The target was the molecular chaperone DnaJ from an unclassified Pseudoxanthomonas, possibly a single domain of it.

Target sequence: MRRLALVAMLGLGISAAAFAQDIAESPDSDIGYASPEAALEALRNKPGVTLKEQNDWVVLNDRETLTLWSITTAQHPAHPTAVKRAVLEKDGGVYLDMQVKCGASKAVCDEVVRQFQQLNDGIRKSMGQ

Starting antibody Fv, each chain numbered sequentially: VH: QVQLVQSGAEVKETGESLNISCKVSGNSLGARRVSWVRQMPGNGLEWMGRINIYDSSTNYRPSFQGHVTISADKSTSTAYLQWRSLKASDTAMYYCARPTLVFIPELGTFFFVLIWGQGTMVTVSS VL: EIVMTQSPLTLPVTPGAPASISCRSSQSLQYNNGFTYLDWYLQKPGQSPQLLIYLDSNRASGVPDRFSGSGSGTDFTLKISRVEAEDVGVYYCMQSFERLDFGQGTRLEIK

Folding the sequences together gives this model.
Amino acid sequence: MRRLALVAMLGLGISAAAFAQDIAESPDSDIGYASPEAALEALRNKPGVTLKEQNDWVVLNDRETLTLWSITTAQHPAHPTAVKRAVLEKDGGVYLDMQVKCGASKAVCDEVVRQFQQLNDGIRKSMGQ
Amino acid sequence: QVQLVQSGAEVKETGESLNISCKVSGNSLGARRVSWVRQMPGNGLEWMGRINIYDSSTNYRPSFQGHVTISADKSTSTAYLQWRSLKASDTAMYYCARPTLVFIPELGTFFFVLIWGQGTMVTVSS
Amino acid sequence: EIVMTQSPLTLPVTPGAPASISCRSSQSLQYNNGFTYLDWYLQKPGQSPQLLIYLDSNRASGVPDRFSGSGSGTDFTLKISRVEAEDVGVYYCMQSFERLDFGQGTRLEIK
């Protein structure tokens, strides 16, 4: 459940590691929508959200909530998948809360999580974060 | 909009103490770490160290450890750079800089970029 | 610490001519996520540094398309296809992975 992700306080680097491990072991985490398709429809119509398609992903930037969404197109091998990354400020640091809803096979979903974990790790290490 | 506003220019003599400041104004989610960067006359930019304004933890470039003190006041969102005894070689422009998070939708990621204060010129005569 | 080495340190250019600035890092700036953590800054006379290029080759908002960045692992180049008077200043490469390390700067001058 999202309580661990929301707490983001579970020890060493726990926000990212706990989120990543929880997400990797729970491909049906709470993105705040019933499905990737429901998320895309709602976000496409939300004022202030910008959208761009790239590499079989629809990328949505919700600046109001500091949230970046990555939602597969039908051409993507991991379709249907949504990845929600929200910025949290906690304990003097900037952390990413990542939630994933992936409807592909376990192997494909695990690879999506791994790729986004690497992206998130690069962000954390940028500027010594 | 987030801004870093630094204290004014200083003209000092060798052996004097000095404290210069960098106030972070405007509120946005972003890193609370402030770096100090030295620019000696005619020379490039040199990272001195950083402080987390929230908990006052510091990291110094080893060559600056013990030569300056970096501190902060959480209640005013202000970072400080302090000398106990200035030397002529401390003559330089001093910048504070802070990471801010930007969204890069075309790359499907976030990235930190620096925002900079206006600089504080410190002149130390012997 | 990653040592960043720029060349040339001074670059006189005729207005309208192209310019090229090199930066070499003492170790690879490419991370295992495919991004290269190399940024370019311009410090105009009397101003604070301003971002030109981030993550090797991406122009910052408002930066004219005559500026381009490219590179591989340890060798990076900033190009200006046609130098204008407003481009005068000092150009720095910077790596931002883990800490900040700057090149020595390249002073672009109009001759």

All structures and effects on binding described here came from computation, not from experiment.

The first candidate combined VH F103I, L107T and F112P. VH Phe103 had rested against target Asn61, VH Leu107 had grazed target Gln54, and VH Phe112 had covered target Ile123, Ser126, Met127 and Gln129. Computed binding went down, and the starting design remained the parent. No reliable pose emerged. Removing both aromatic rings may have cost too much contact, but the mutations' effects could not be separated.

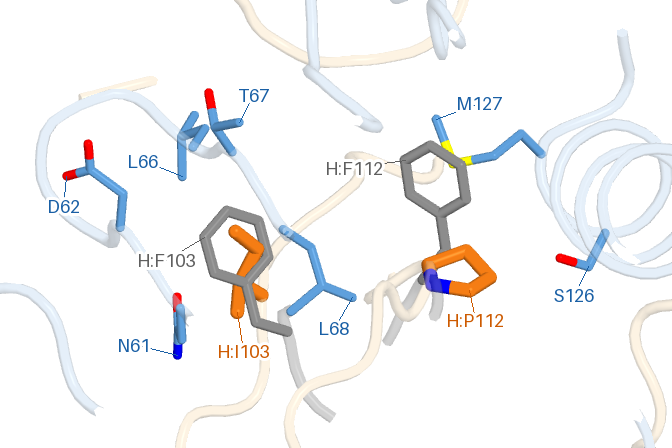
VH F103I and F112P near target Asn61, Leu68, Ser126 and Met127, with old side chains gray, new ones orange and target residues blue. Each close-up shows one of several predicted models, with close polar atoms joined by dashes; the description keeps to bonds found in a majority of the models.

Next came VH R50T, P99L and T109L. VH Pro99 had lain against target Met127, while VH Arg50 had brushed target Met127 and Gly128, and VH Thr109 target Leu68, Arg85 and Ile123. Computed binding fell sharply. The complex could not be modelled with confidence, though replacing a proline plausibly loosened CDR-H3.

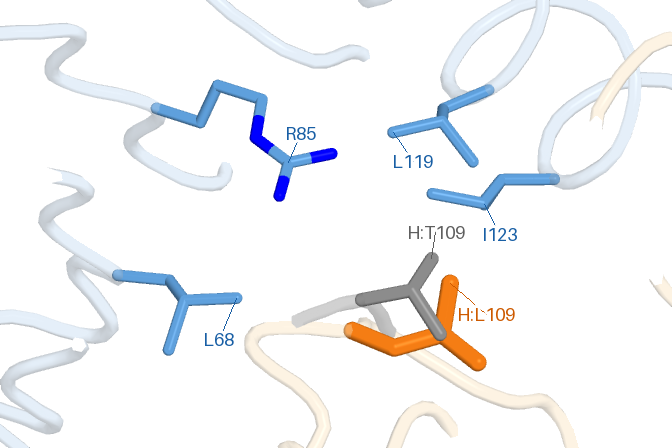
VH T109L, overlaid on the parent's pose, with target Leu68, Arg85, Leu119 and Ile123.

VH N52D, L101S and P105Y were tried together. VH Asn52 had no steady partner, VH Leu101 had met target Val87, and VH Pro105 had skimmed target Gln54. The result was a drop in computed binding. The pose was uncertain, but serine would be expected to cover a greasy strand residue less well than leucine.

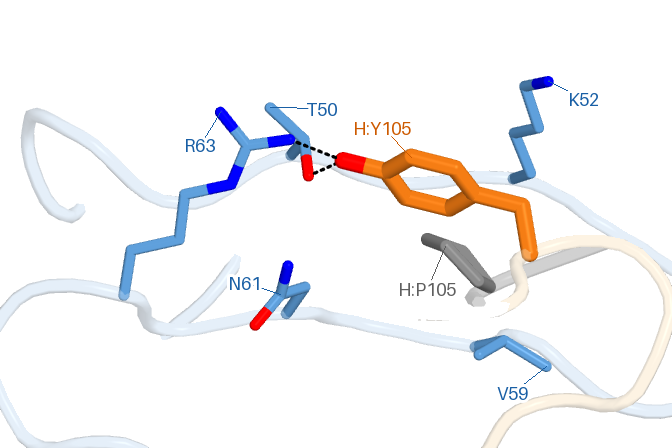
VH P105Y with target Lys52, Val59, Asn61 and Arg63.

Another candidate joined VH P105L and F110P to VL N33D. VH Phe110 had nestled among target Leu68, Val87 and Leu96. VH Pro105 had only grazed target Gln54, as VL Asn33 had target Gln118, Leu119 and Gly122. Computed binding went down steeply, and no dependable pose was found. Losing the aromatic ring from that hydrophobic patch was the likeliest cause.

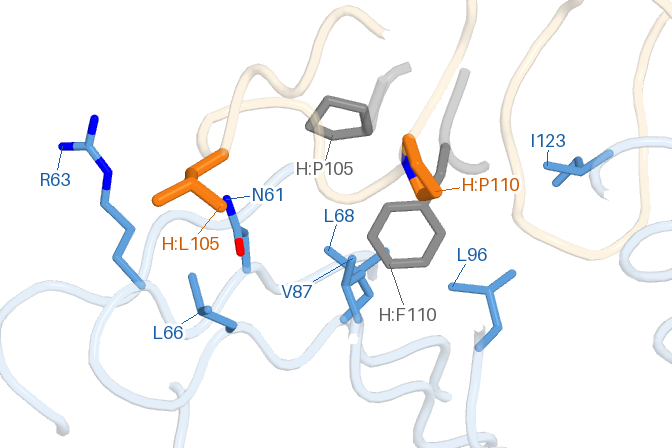
VH F110P and P105L with target Asn61, Leu68, Val87 and Leu96.

VH L29N and R32H were then paired with VL Y37M. VH Leu29 had contacted target Leu66 and Val87, and VH Arg32 had formed a salt bridge with target Glu89. VL Tyr37 had leaned on target Gly122 and Ser126, hydrogen-bonding to the glycine's backbone. Computed binding held about level, so the parent stayed. VH Asn29 made no steady contact, VH His32 hydrogen-bonded to target Glu89, and VL Met37 kept the packing without the hydrogen bond. Such partial substitutes may have been enough.

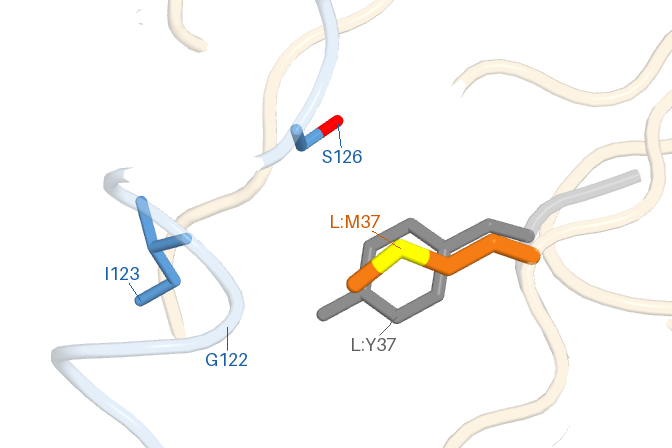
VL Y37M with target Gly122, Ile123 and Ser126.

VH R32W, P99L and L101D altered the residues that had met target Glu89, Met127 and Val87, respectively. A large fall in computed binding followed. There was no trustworthy pose, but a lost salt bridge, a lost proline and a charge beside a hydrophobic residue could each have contributed.

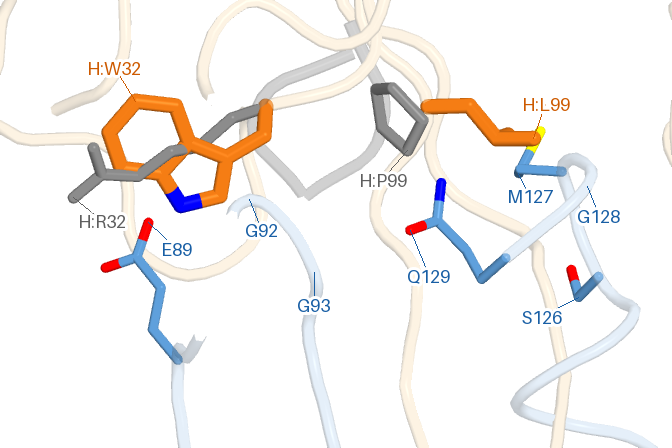
VH R32W and P99L, overlaid on the parent's pose, with target Glu89, Gly92, Ser126 and Met127.

The next candidate carried VH P99L, at the contact with target Met127, and VL Y31L. VL Tyr31 had lain over target Asp121 and Gly122 and hydrogen-bonded to target Asp121 and Lys125. Computed binding declined, and the binder's placement was unresolved. Leucine could not supply the tyrosine's hydrogen bonds, although the proline's removal may have mattered as much.

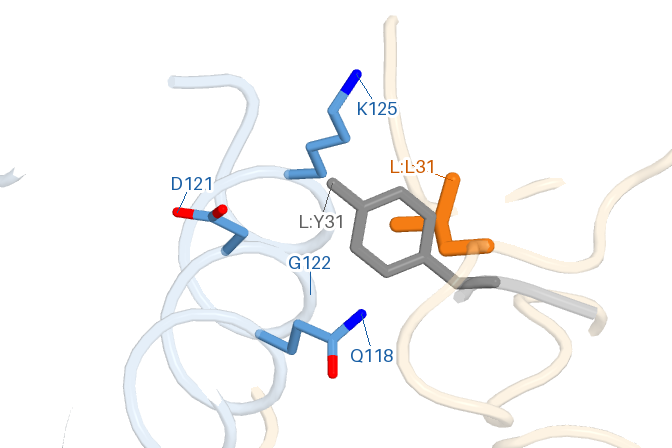
VL Y31L with target Gln118, Asp121, Gly122 and Lys125.

VH P99H and F103N put polar side chains where the parent had touched target Met127 and Asn61. This sent computed binding far down. No convincing pose resulted, but the outcome suggested that one or both CDR-H3 sites preferred their original nonpolar rings.

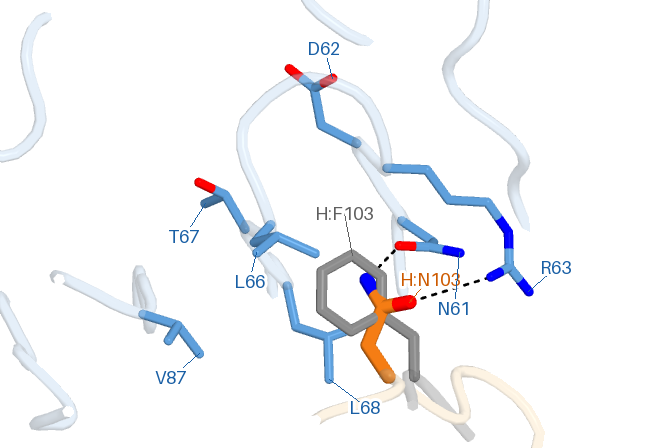
VH F103N with target Asn61, Leu66, Leu68 and Val87.

VH L101I, at the contact with target Val87, came with VL N32R, where the asparagine had just reached target Gln118. Computed binding was essentially unchanged, and the parent was kept. VH Ile101 still met target Val87, consistent with a need for an aliphatic side chain there. VL Arg32 formed a salt bridge with target Asp121 but also approached target Lys125, so attraction and repulsion may have cancelled.

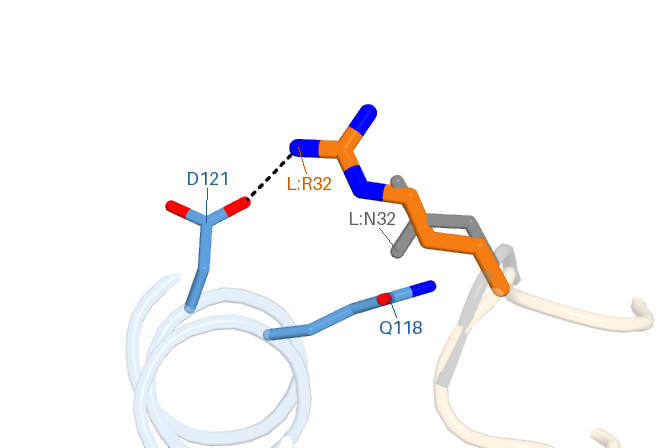
VL N32R with target Gln118 and Asp121.

VH L29M was combined with VL S96R. VH Leu29 had touched target Leu66 and Val87, and VL Ser96 had sat against target Met127, with a hydrogen bond between their backbones. Computed binding went up, and this candidate became the parent. The pose shifted: VH Met29 additionally reached target Leu88 and Glu89, VL Arg96 hydrogen-bonded to the backbone of target Ser126, and VH Ala31 came against target Met127. The longer side chains perhaps allowed a better fit, despite hydrogen bonds lost to target Arg85 and Asp121.

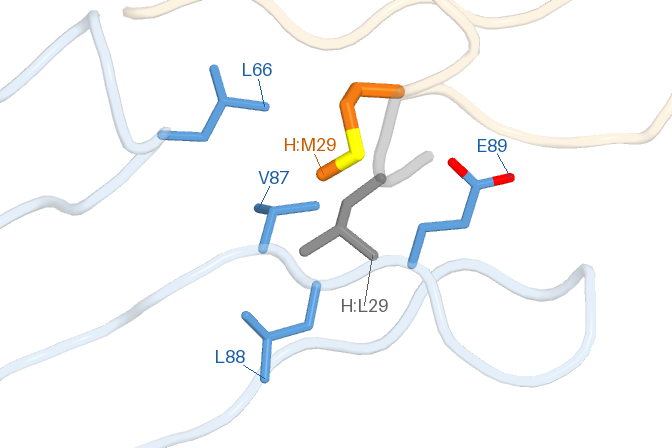
VH L29M with target Leu66, Val87, Leu88 and Glu89.

On that parent, VH M29L and F112P were made with VL F97L. VH Met29 had spanned target Leu66, Val87, Leu88 and Glu89. VH Phe112 had covered target Ile123, Ser126 and Met127, and VL Phe97 target Lys125, each also making a backbone hydrogen bond. Computed binding rose, and all three mutations were carried forward. VH Leu29 drew back to target Leu66 and Val87, while VH Pro112 and VL Leu97 kept their predecessors' packing partners. VL Leu97 and VH Arg50 gained hydrogen bonds to target Gln129. Smaller residues may have let the target's helix end settle closer. F112P had also been in the first candidate, so its effect apparently depended on context, or other mutations had masked it.

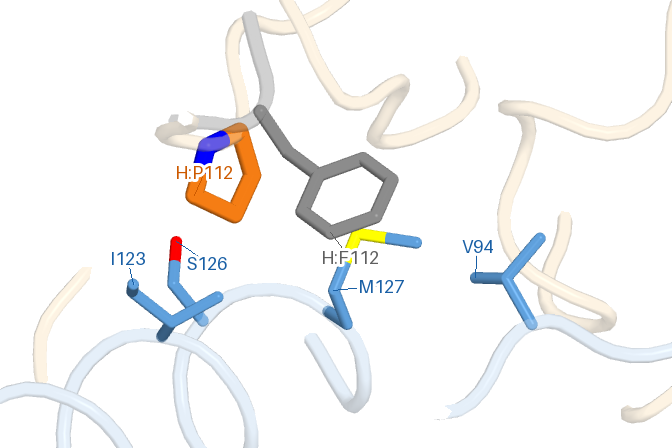
VH F112P with target Val94, Ile123, Ser126 and Met127.

VH P99K and VL A60F followed. The proline had still adjoined target Met127, whereas the alanine had no steady target contact. Computed binding went down, leaving the parent in place. VH Lys99 kept the contact with target Met127 and added a hydrogen bond to the backbone of target Ser126, while VL Phe60 stayed clear of the target. Every candidate lacking VH Pro99 had fared worse, which suggested that the proline's hold on loop shape mattered more than an extra bond.

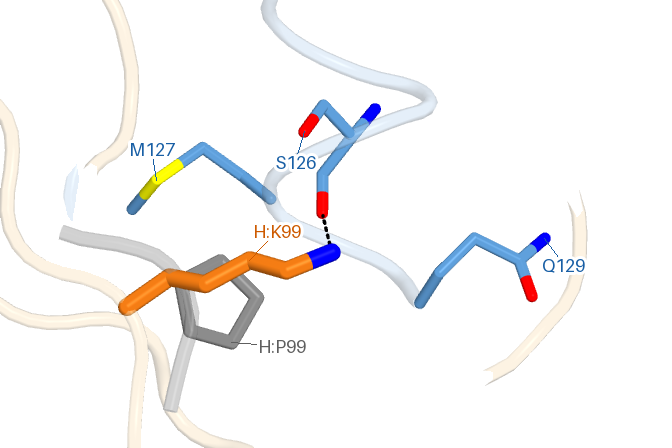
VH P99K with target Ser126, Met127 and Gln129.

VH A31S and VL N33D changed residues then lying against target Met127 and Gln118, respectively. Up went computed binding, making this the new parent. VH Ser31 kept its contact and added a hydrogen bond to the backbone of target Met127, while VL Asp33 only skimmed target Gln118, Leu119 and Gly122. A small hydroxyl satisfying backbone at the helix end was a plausible explanation, though neither mutation was tested alone.

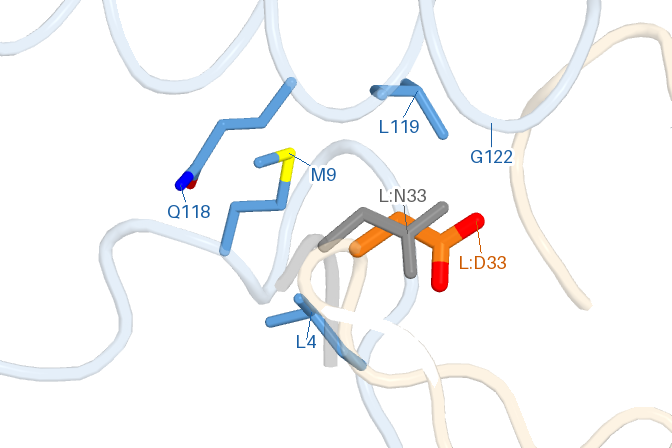
VL N33D with target Gln118, Leu119 and Gly122.

VH S28Y, F103H and P112L were applied to this parent. VH Ser28 had brushed target Glu89 and Val94, VH Phe103 had contacted target Asn61 and Leu68, and VH Pro112 had met target Ile123, Ser126 and Met127. Computed binding dropped heavily. In a shifted pose, VH Tyr28 hardly engaged, VH Leu112 kept the proline's partners, and VH His103 moved to target Lys52 and Val59. VH Arg50 lost its hydrogen bond to target Gln129. Giving up the phenylalanine's site probably hurt, as isoleucine and asparagine there had also accompanied declines.

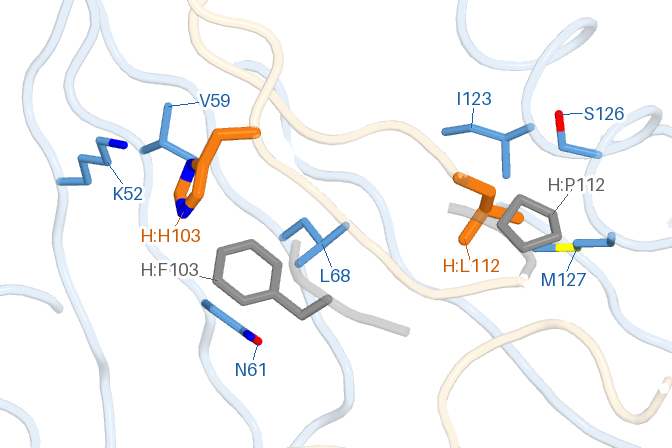
VH P112L and F103H with target Lys52, Val59, Leu68, Ile123 and Met127.

The best design carried VH A31S and F112P with VL N33D, S96R and F97L. Its computed binding was far above that of the start, and its interface was predicted with confidence.

Final sequence: VH: QVQLVQSGAEVKETGESLNISCKVSGNSLGSRRVSWVRQMPGNGLEWMGRINIYDSSTNYRPSFQGHVTISADKSTSTAYLQWRSLKASDTAMYYCARPTLVFIPELGTFFPVLIWGQGTMVTVSS VL: EIVMTQSPLTLPVTPGAPASISCRSSQSLQYNDGFTYLDWYLQKPGQSPQLLIYLDSNRASGVPDRFSGSGSGTDFTLKISRVEAEDVGVYYCMQRLERLDFGQGTRLEIK

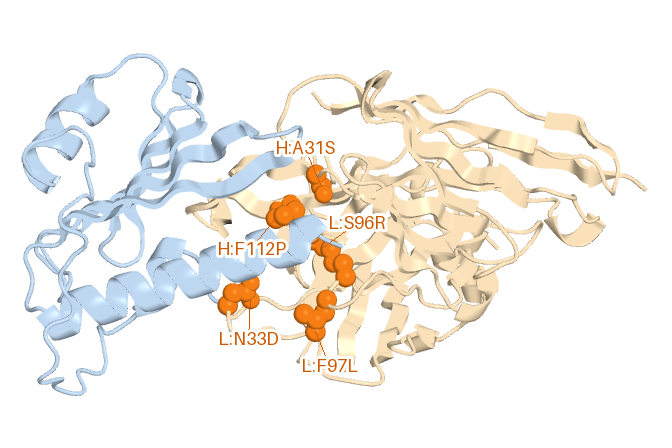
The whole final complex, with the target pale blue, the binder pale orange and side chains that differ from the start as orange spheres.

Overall, the predictions favored a binder that gripped both the target's strands and its terminal helix. On the strands, they favored phenylalanines at VH 103 and 110 over target Asn61, Leu68 and Val87, and leucine or isoleucine at VH 101. Against target Ile123, Ser126 and Met127, they favored compact prolines at VH 99 and, in the later pose, VH 112. Around the helix end, they favored hydrogen-bonding side chains: VH Ser31 to target Met127, VH Arg50 to target Gly128 and Gln129, and VL Arg96 to target Ser126. Target Lys125 was met by VL Tyr31 and Leu97 and a salt bridge from VL Glu98. The changes to avoid, judging from combined mutations, were replacing VH Pro99, removing the rings of VH Phe103 or Phe110, and making VH 101 polar or charged.